Side-chain swaps in a nanobody directed at a ubiquitin-like protein

The target is a ubiquitin-like domain-containing protein from Hericiaceae.

Target sequence: MAKAEPSQSAGSQAEDADVKPGLSEKIQVQVEFEGRSVKFALKRTALVRKVFAAAATAFNMDAASLRFAFRGKRLRPEDDDTPDSLDMDDGDTIDAHVQQVGGFL

Starting nanobody, numbered sequentially along the chain: QVQLQESGGGLVQPGGSLRLSCAASGTNFRLQTIGWYRQAPGKERELVASIDSDEIEFYAESVEGRFTISRDNVKNTLYLQMNSLKPEDTAMYYCRDFDSDSWGQGTQVTVSS

Structure prediction before any mutation:
């Protein structure tokens, strides 16, 4: 599957990795929570955990009350996941859910 | 003391474009989270977009896909490229340094309907 970067004329991401300072190498990622979404743009080498606090604020939630996942994998704030390590593509979605602390009866 | 000075506002037709600038001084700009707020008459000031020291960009839903934030750490300048402008984008636009809680004086954007 040939990949053209359809945004600006930024060129193919995979083939131009060694030669691109100064052009946007960022991907767009959205975080979805209960039918709402907010958008972030970040480099493929950026730590995904840095998105969590900003997303929680946008949803009027404490970041500690949310759980984040990508393609079913939990994204933990202590991990060093990046778009590269997760093989994220432009336009991908991180899912946010209320972190359930079990109440047992 | 952090000083922020916005520029680039003006009057444009719907569908037009503007680029706002915010010149910063008195801070180590490359280390700051900095962003744009706007306030329309009779409304509360709202966050439009922000960018942190790792260049992670955030956008409010109302401007998604139309506005692009960027920074130049050599010139200590924050930018907001605004495309596909709508009358509801009419507001005073403010630059804010989140870490020092400093604000600029604002630049007016008016989109005539």
């Amino acid at each position: 599957m040939a990949k053209a970067e359809p945004s600006q004329s930024a060129g193919s991401q995979a083939e131009d990795a060694d030669v691109k300072p100064g052009l946007s190498e960022k991907i767009q990622v959205q975080v979805e929570f209960e039918g709402r979404s907010v958008k972030f743009a970040l480099k493929r080498t950026a730590l995904v955990r840095k998105v969590f606090a900003a997303a929680a604020t946008a949803f009027n939630m404490d970041a500690a009350s949310l759980r984040f996942a990508f393609r079913g994998k939990r994204l933990r704030p202590e991990d060093d996941d990046t778009p590269d390590s997760l093989d994220m593509d432009d336009g991908d979605t991180i899912d946010a859910h209320v972190q359930q602390v079990g109440g047992f009866l | 003391q952090v000083q922020l000075q916005e520029s680039g506002g003006g009057l444009v037709q719907p569908g037009g474009s503007l680029r706002l600038s915010c010149a910063a001084s008195g801070t180590n700009f490359r280390l700051q989270t900095i962003g744009w707020y706007r306030q329309a008459p009779g409304k509360e000031r709202e966050l439009v977009a922000s960018i942190d020291s790792d260049e992670i960009e955030f956008y409010a839903e109302s401007v998604e896909g139309r506005f692009t934030i960027s920074r130049d750490n050599v010139k200590n300048t924050l930018y907001l490229q605004m495309n596909s402008l709508k009358p509801e984008d009419t507001a005073m636009y403010y630059c804010r340094d989140f870490d020092s809680d400093s604000w600029g004086q604002g630049t007016q954007v008016t989109v005539s309907s």

All structures and effects described here are computed predictions rather than measurements, and real binding may differ.

Trial 1. The swaps E55M and E57Y in the binder's CDR2 loop send computed binding far down. In the starting design both glutamates form salt bridges with target K26, and E57 also lies against target A41 and pairs with its backbone. The variant has no reliable pose, possibly because the lysine loses both acidic partners.

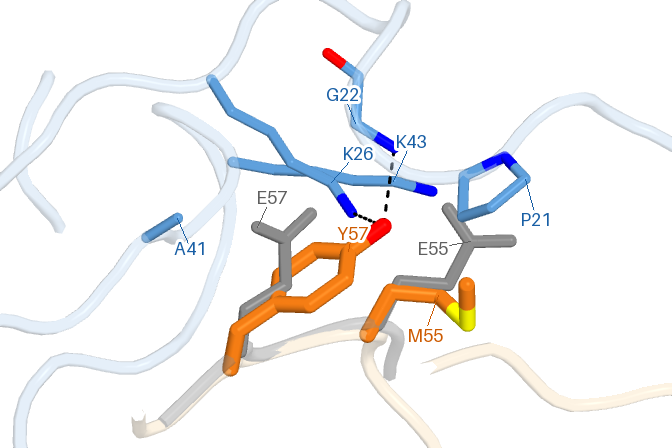
E55M and E57Y near target K26, A41 and K43, with old side chains in gray, new ones in orange and target residues in blue. Each close-up shows one of several predicted models, with close polar atoms joined by dashes; the text counts only contacts that most of the models share.

Trial 2. With D52S and D54V, also in CDR2, computed binding goes down sharply. Beforehand, D54 forms a salt bridge with K50 on a target helix, while D52 only grazes that lysine. Neither replacement can balance a positive charge, which may be why the binder cannot be placed with confidence.

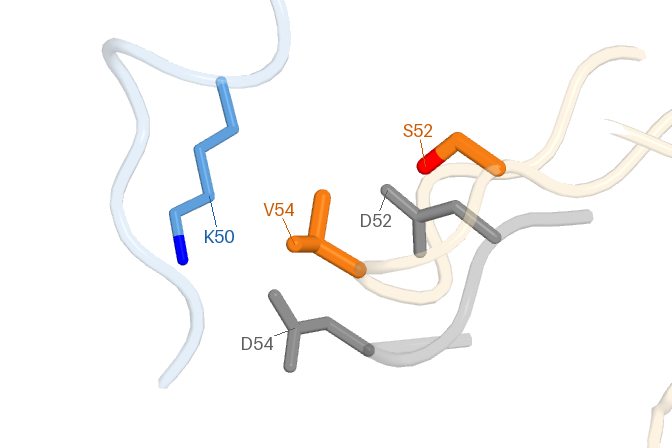
D52S and D54V beside target K50.

Trial 3. Pairing E57I with Y59F in CDR2 brings a large drop in computed binding, and no dependable complex emerges. Y59 holds target K39 through a backbone hydrogen bond that phenylalanine could also make, so the likelier cause is the loss of the E57 charge facing target K26.

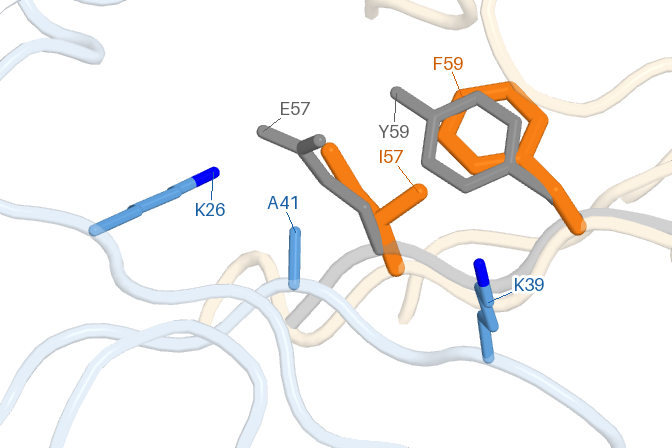
E57I and Y59F with target K26, K39 and A41.

Trial 4. Computed binding falls steeply with D52E and E57S, leaving the pose uncertain. Position 52 stays acidic but lengthens, while serine at 57 cannot form the salt bridge to target K26. Either swap could contribute.

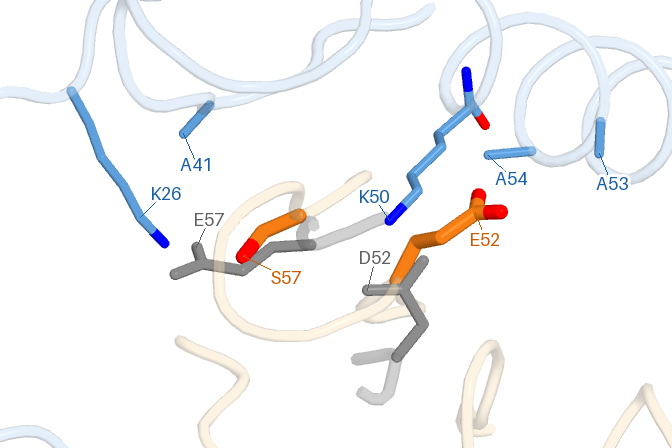
D52E and E57S with target K26, A41 and K50.

Trial 5. E57Q alone takes computed binding far down. Glutamine is close to glutamate in size and still hydrogen bonds, yet the binder finds no convincing position. This suggests that the negative charge opposite target K26 is itself important.

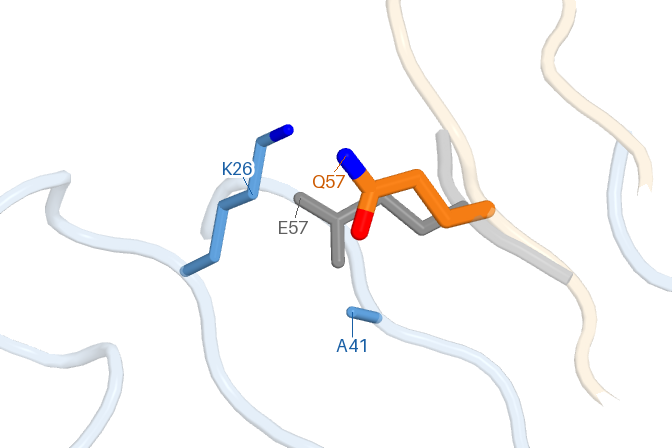
E57Q next to target K26 and A41.

Trial 6. Under D52Y and Y59F, computed binding goes down by a wide margin. A bulky ring replaces the small acid near target K50, and position 59 loses its hydroxyl. Without a trustworthy pose, the new contacts are unknown. The starting sequence is still the working design.

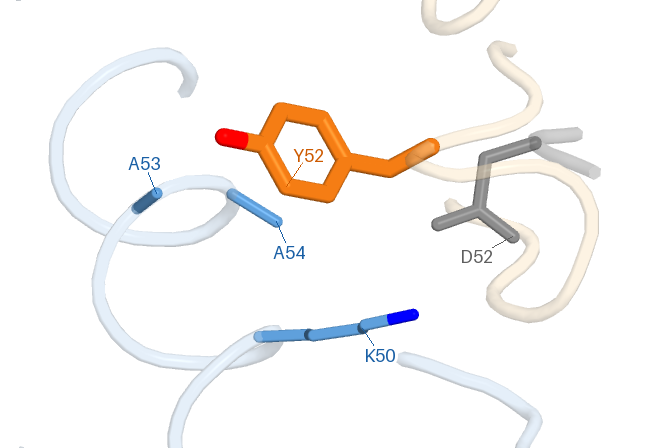
D52Y near target K50, A53 and A54.

Trial 7. I56V and Y59W together move computed binding up. In CDR2, the smaller V56 keeps contact with target L42 and K50 but gives up A46. Where Y59 made a backbone hydrogen bond, W59 spreads over target strand residues Q28, K39, F40 and A41. Elsewhere, D54 stops resting against target K50, though their salt bridge survives, and E55 loses its bridge to target K26. The broad indole may outweigh these losses, but neither swap is tested alone. Both enter the working design.

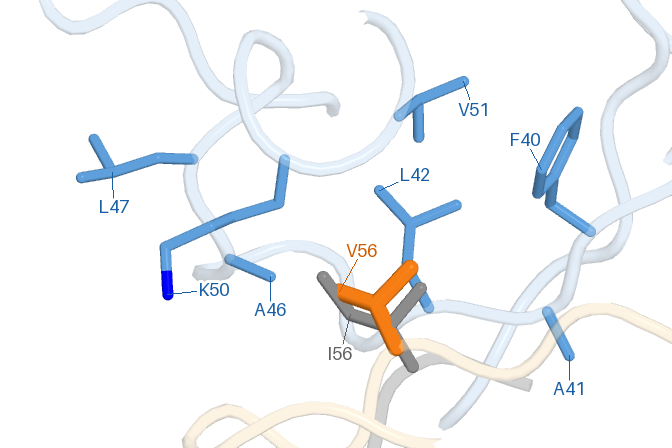
I56V among target L42, A46 and K50.

Trial 8. Computed binding goes down with D54E and V56I. E54 leans on target K50 without the salt bridge that aspartate made, while I56 touches target L42 and K50 just as valine did. The missing bridge is a plausible cause, although extra bulk at 56 may share the blame.

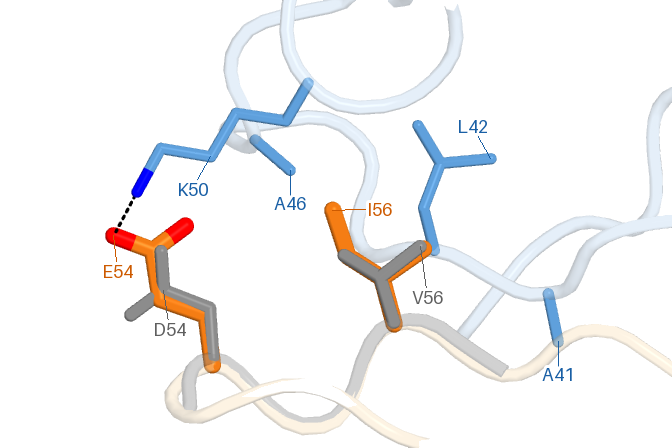
D54E and V56I near target L42, A46 and K50, with the old binder laid onto the new pose.

Trial 9. E57Q, now in the design carrying V56 and W59, lowers computed binding. Q57 keeps the backbone hydrogen bond to target A41 but loses both the packing against it and the salt bridge to target K26. Backbone pairing alone appears unable to do the glutamate's whole job.

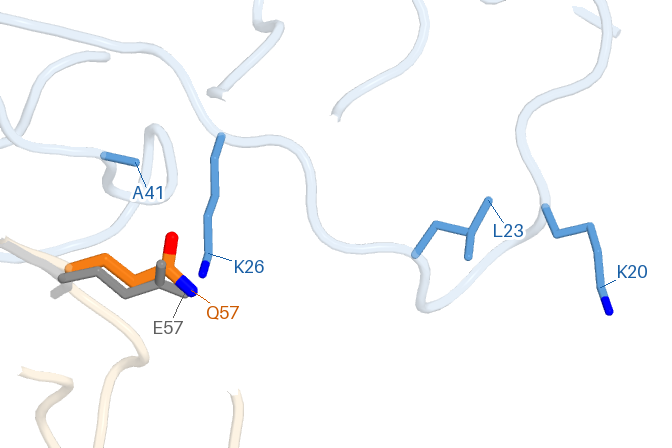
E57Q with target K20, L23, K26 and A41.

Trial 10. The combination of D52Q and E55Y drives computed binding far down. In the working design, D52 now forms a salt bridge with target K50, and E55 has one with target K43 alongside a backbone hydrogen bond to target K26. Removing both charges may explain why no credible pose remains.

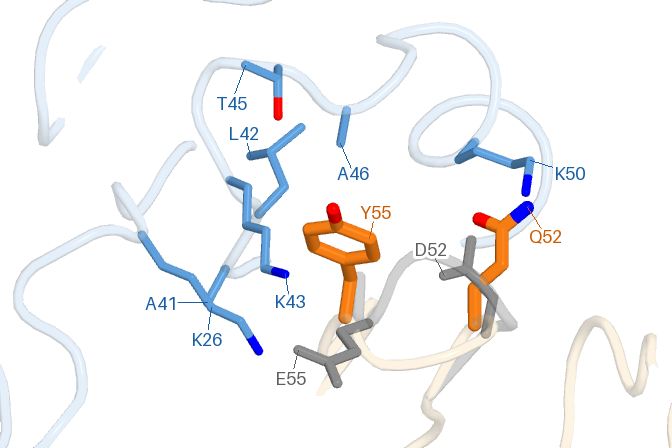
D52Q and E55Y near target K26, K43 and K50, with the variant laid onto the earlier design's pose.

Trial 11. D54N produces a large fall in computed binding. The neutral amide only brushes target K50, where aspartate formed a salt bridge, and V56 also loses contact with that lysine. Since the two side chains are nearly the same shape, charge is the probable difference.

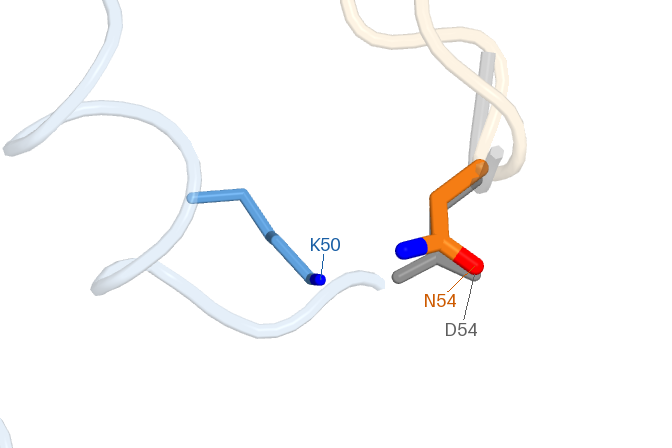
D54N beside target K50.

Trial 12. With Q32N in CDR1 and F58Y in CDR2, computed binding goes up. Position 32 has no lasting target contact in either form, and Y58 covers target V38, F40 and A58 as phenylalanine did. The pose shifts and E55 regains its salt bridge to target K26, but the swapped residues' own contacts do not explain the gain. Both swaps are carried forward.

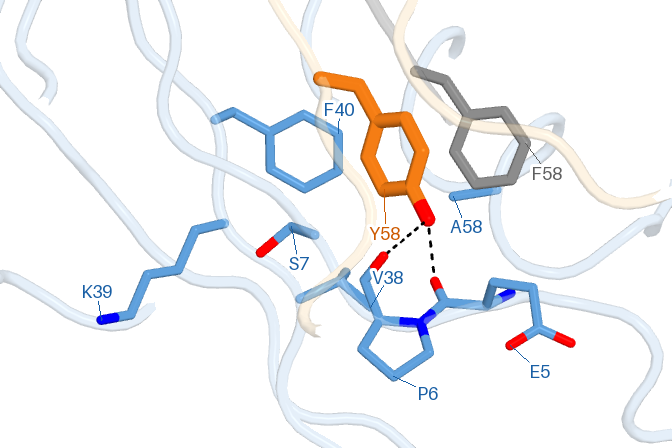
F58Y against target V38, F40 and A58.

Trial 13. Reverting two positions through V56I and W59Y pushes computed binding far down. As the pose moves, I56 adds contact with target A46 and D54 settles against target K50. Y59, however, makes only a backbone hydrogen bond to target K39 in place of tryptophan's wide coverage. The added packing evidently does not compensate, and the two swaps' effects cannot be separated.

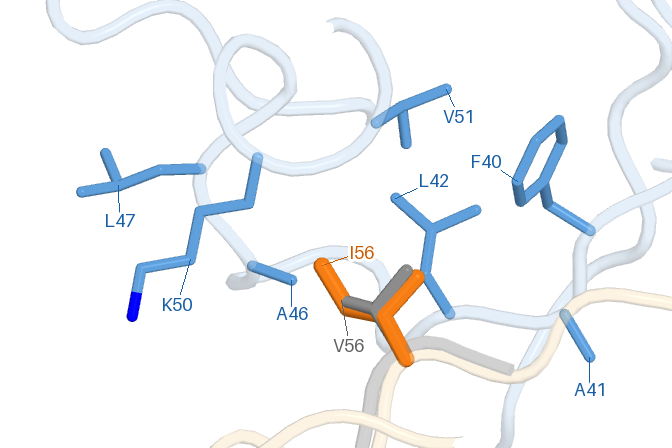
V56I among target L42, A46 and K50.

Trial 14. Y58L raises computed binding. Tyrosine lay across target V38, F40 and A58, whereas leucine sits against target F40 and A54, between strand and helix. The binder shifts, bringing its framework residue L47 onto target A58 and giving W59 a backbone hydrogen bond with target K39. A smaller hydrophobic side chain may let these neighbours seat more closely. L58 joins the working design.

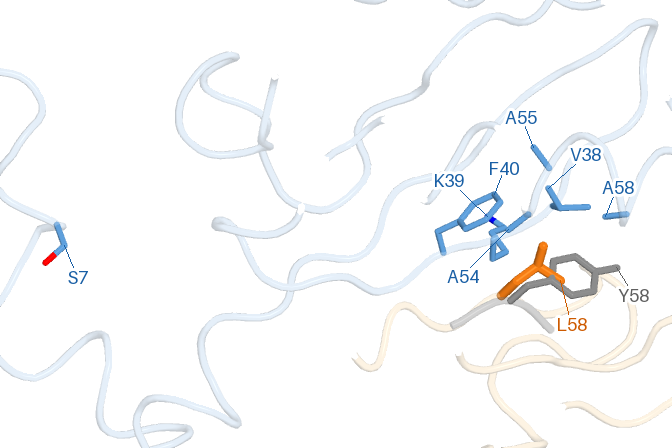
Y58L with target V38, F40, A54 and A58.

Trial 15. After D54Y, computed binding goes down. The ring rests against target K50 but cannot reproduce aspartate's salt bridge, so packing seems to be at best a partial substitute for charge pairing here.

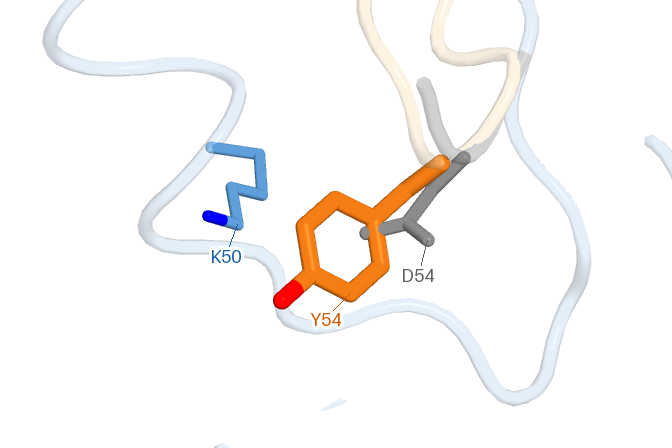
D54Y beside target K50.

Trial 16. D52Y with L58F cuts computed binding heavily, and the pose becomes unreliable. The first swap removes a salt bridge to target K50, and the second returns a ring to the site where leucine meets target F40 and A54. Earlier designs accommodate F58, which points tentatively to position 52.

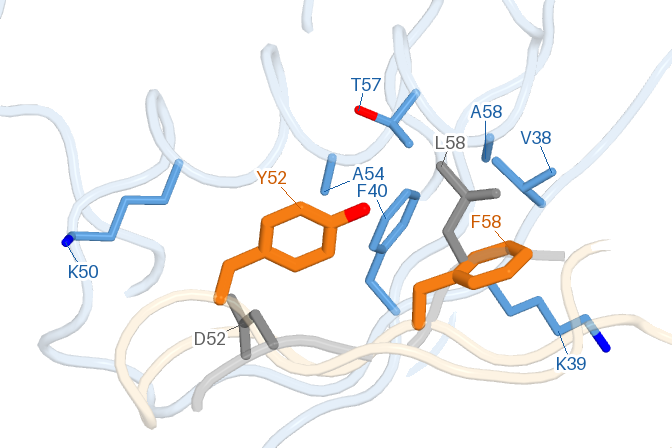
D52Y and L58F with target F40, K50 and A54.

Trial 17. E55G and W59Y leave computed binding about level. Glycine preserves the backbone hydrogen bond to target K26, which needs no side chain. Y59 keeps its backbone pairing with target K39 but loses the indole's packing, while binder E61 gains contact with target S37. Tryptophan thus seems replaceable in this setting, though opposing effects could be cancelling. Neither swap is kept.

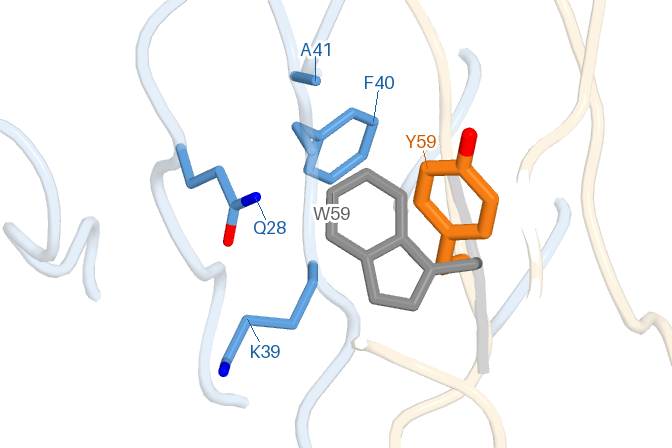
W59Y over target Q28, K39, F40 and A41.

Trial 18. Computed binding is essentially unchanged by D54E. Unlike in trial 8, the longer acid retains the salt bridge to target K50, suggesting that either length serves when the charges meet. The working design keeps D54.

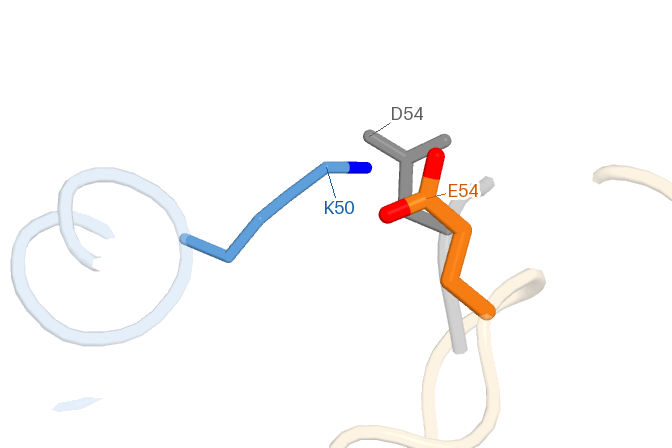
D54E beside target K50.

Trial 19. S53P and L58I, both in CDR2, send computed binding sharply down. Proline loses serine's faint contact with target K50. I58 adds target V38 to F40 and A54, but F98 in the binder's CDR3 comes away from target T57. Proline may distort the loop between the two aspartates, or isoleucine's branching near the backbone may fit less well. Both swaps are discarded.

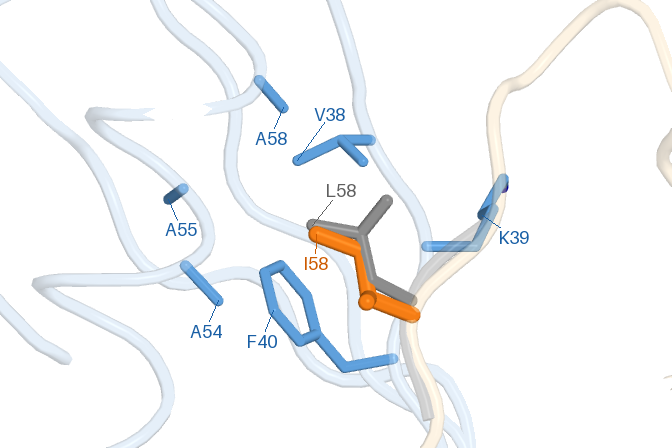
L58I with target V38, F40 and A54.

The best design overall comes from trial 14. It carries Q32N, I56V, F58L and Y59W relative to the start, and its computed binding is far higher.

Final sequence: QVQLQESGGGLVQPGGSLRLSCAASGTNFRLNTIGWYRQAPGKERELVASIDSDEVELWAESVEGRFTISRDNVKNTLYLQMNSLKPEDTAMYYCRDFDSDSWGQGTQVTVSS

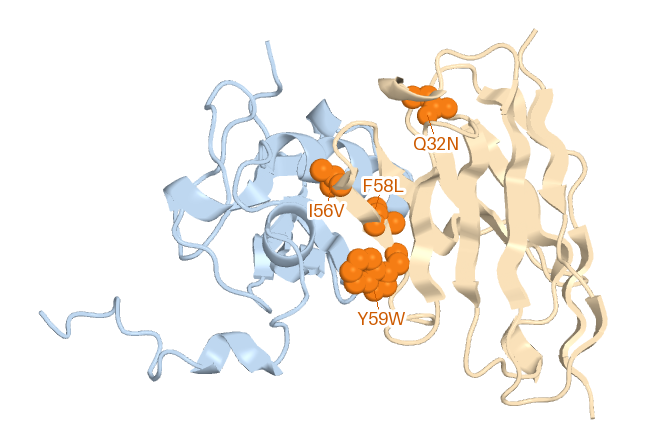
The whole final complex, with the target in pale blue, the binder in pale orange and side chains that differ from the start as orange spheres.

Against this target, the predictions favor a CDR2 that presents acids to two lysines. Binder position 57 does best as glutamate facing target K26, while aspartate at 52 and an acid at 54 pair with target K50. The evidence is firmest for 54 and 57, which are swapped singly. Position 55 can make its contact through the backbone alone.

Among these charges, the predictions prefer compact hydrophobic side chains: leucine at 58 against target F40 and A54 and, less certainly, valine at 56 against target L42. Position 59 suits an aromatic residue, with tryptophan covering the most target surface, and the backbones of 57 and 59 pair with target A41 and K39. Binder L47, E64 and F98 add packing outside the loop. The main thing to avoid is neutralizing 54 or 57. Replacing D52, placing proline at 53, and introducing isoleucine at 56 or 58 also accompany lower computed binding, although each is seen only alongside another swap.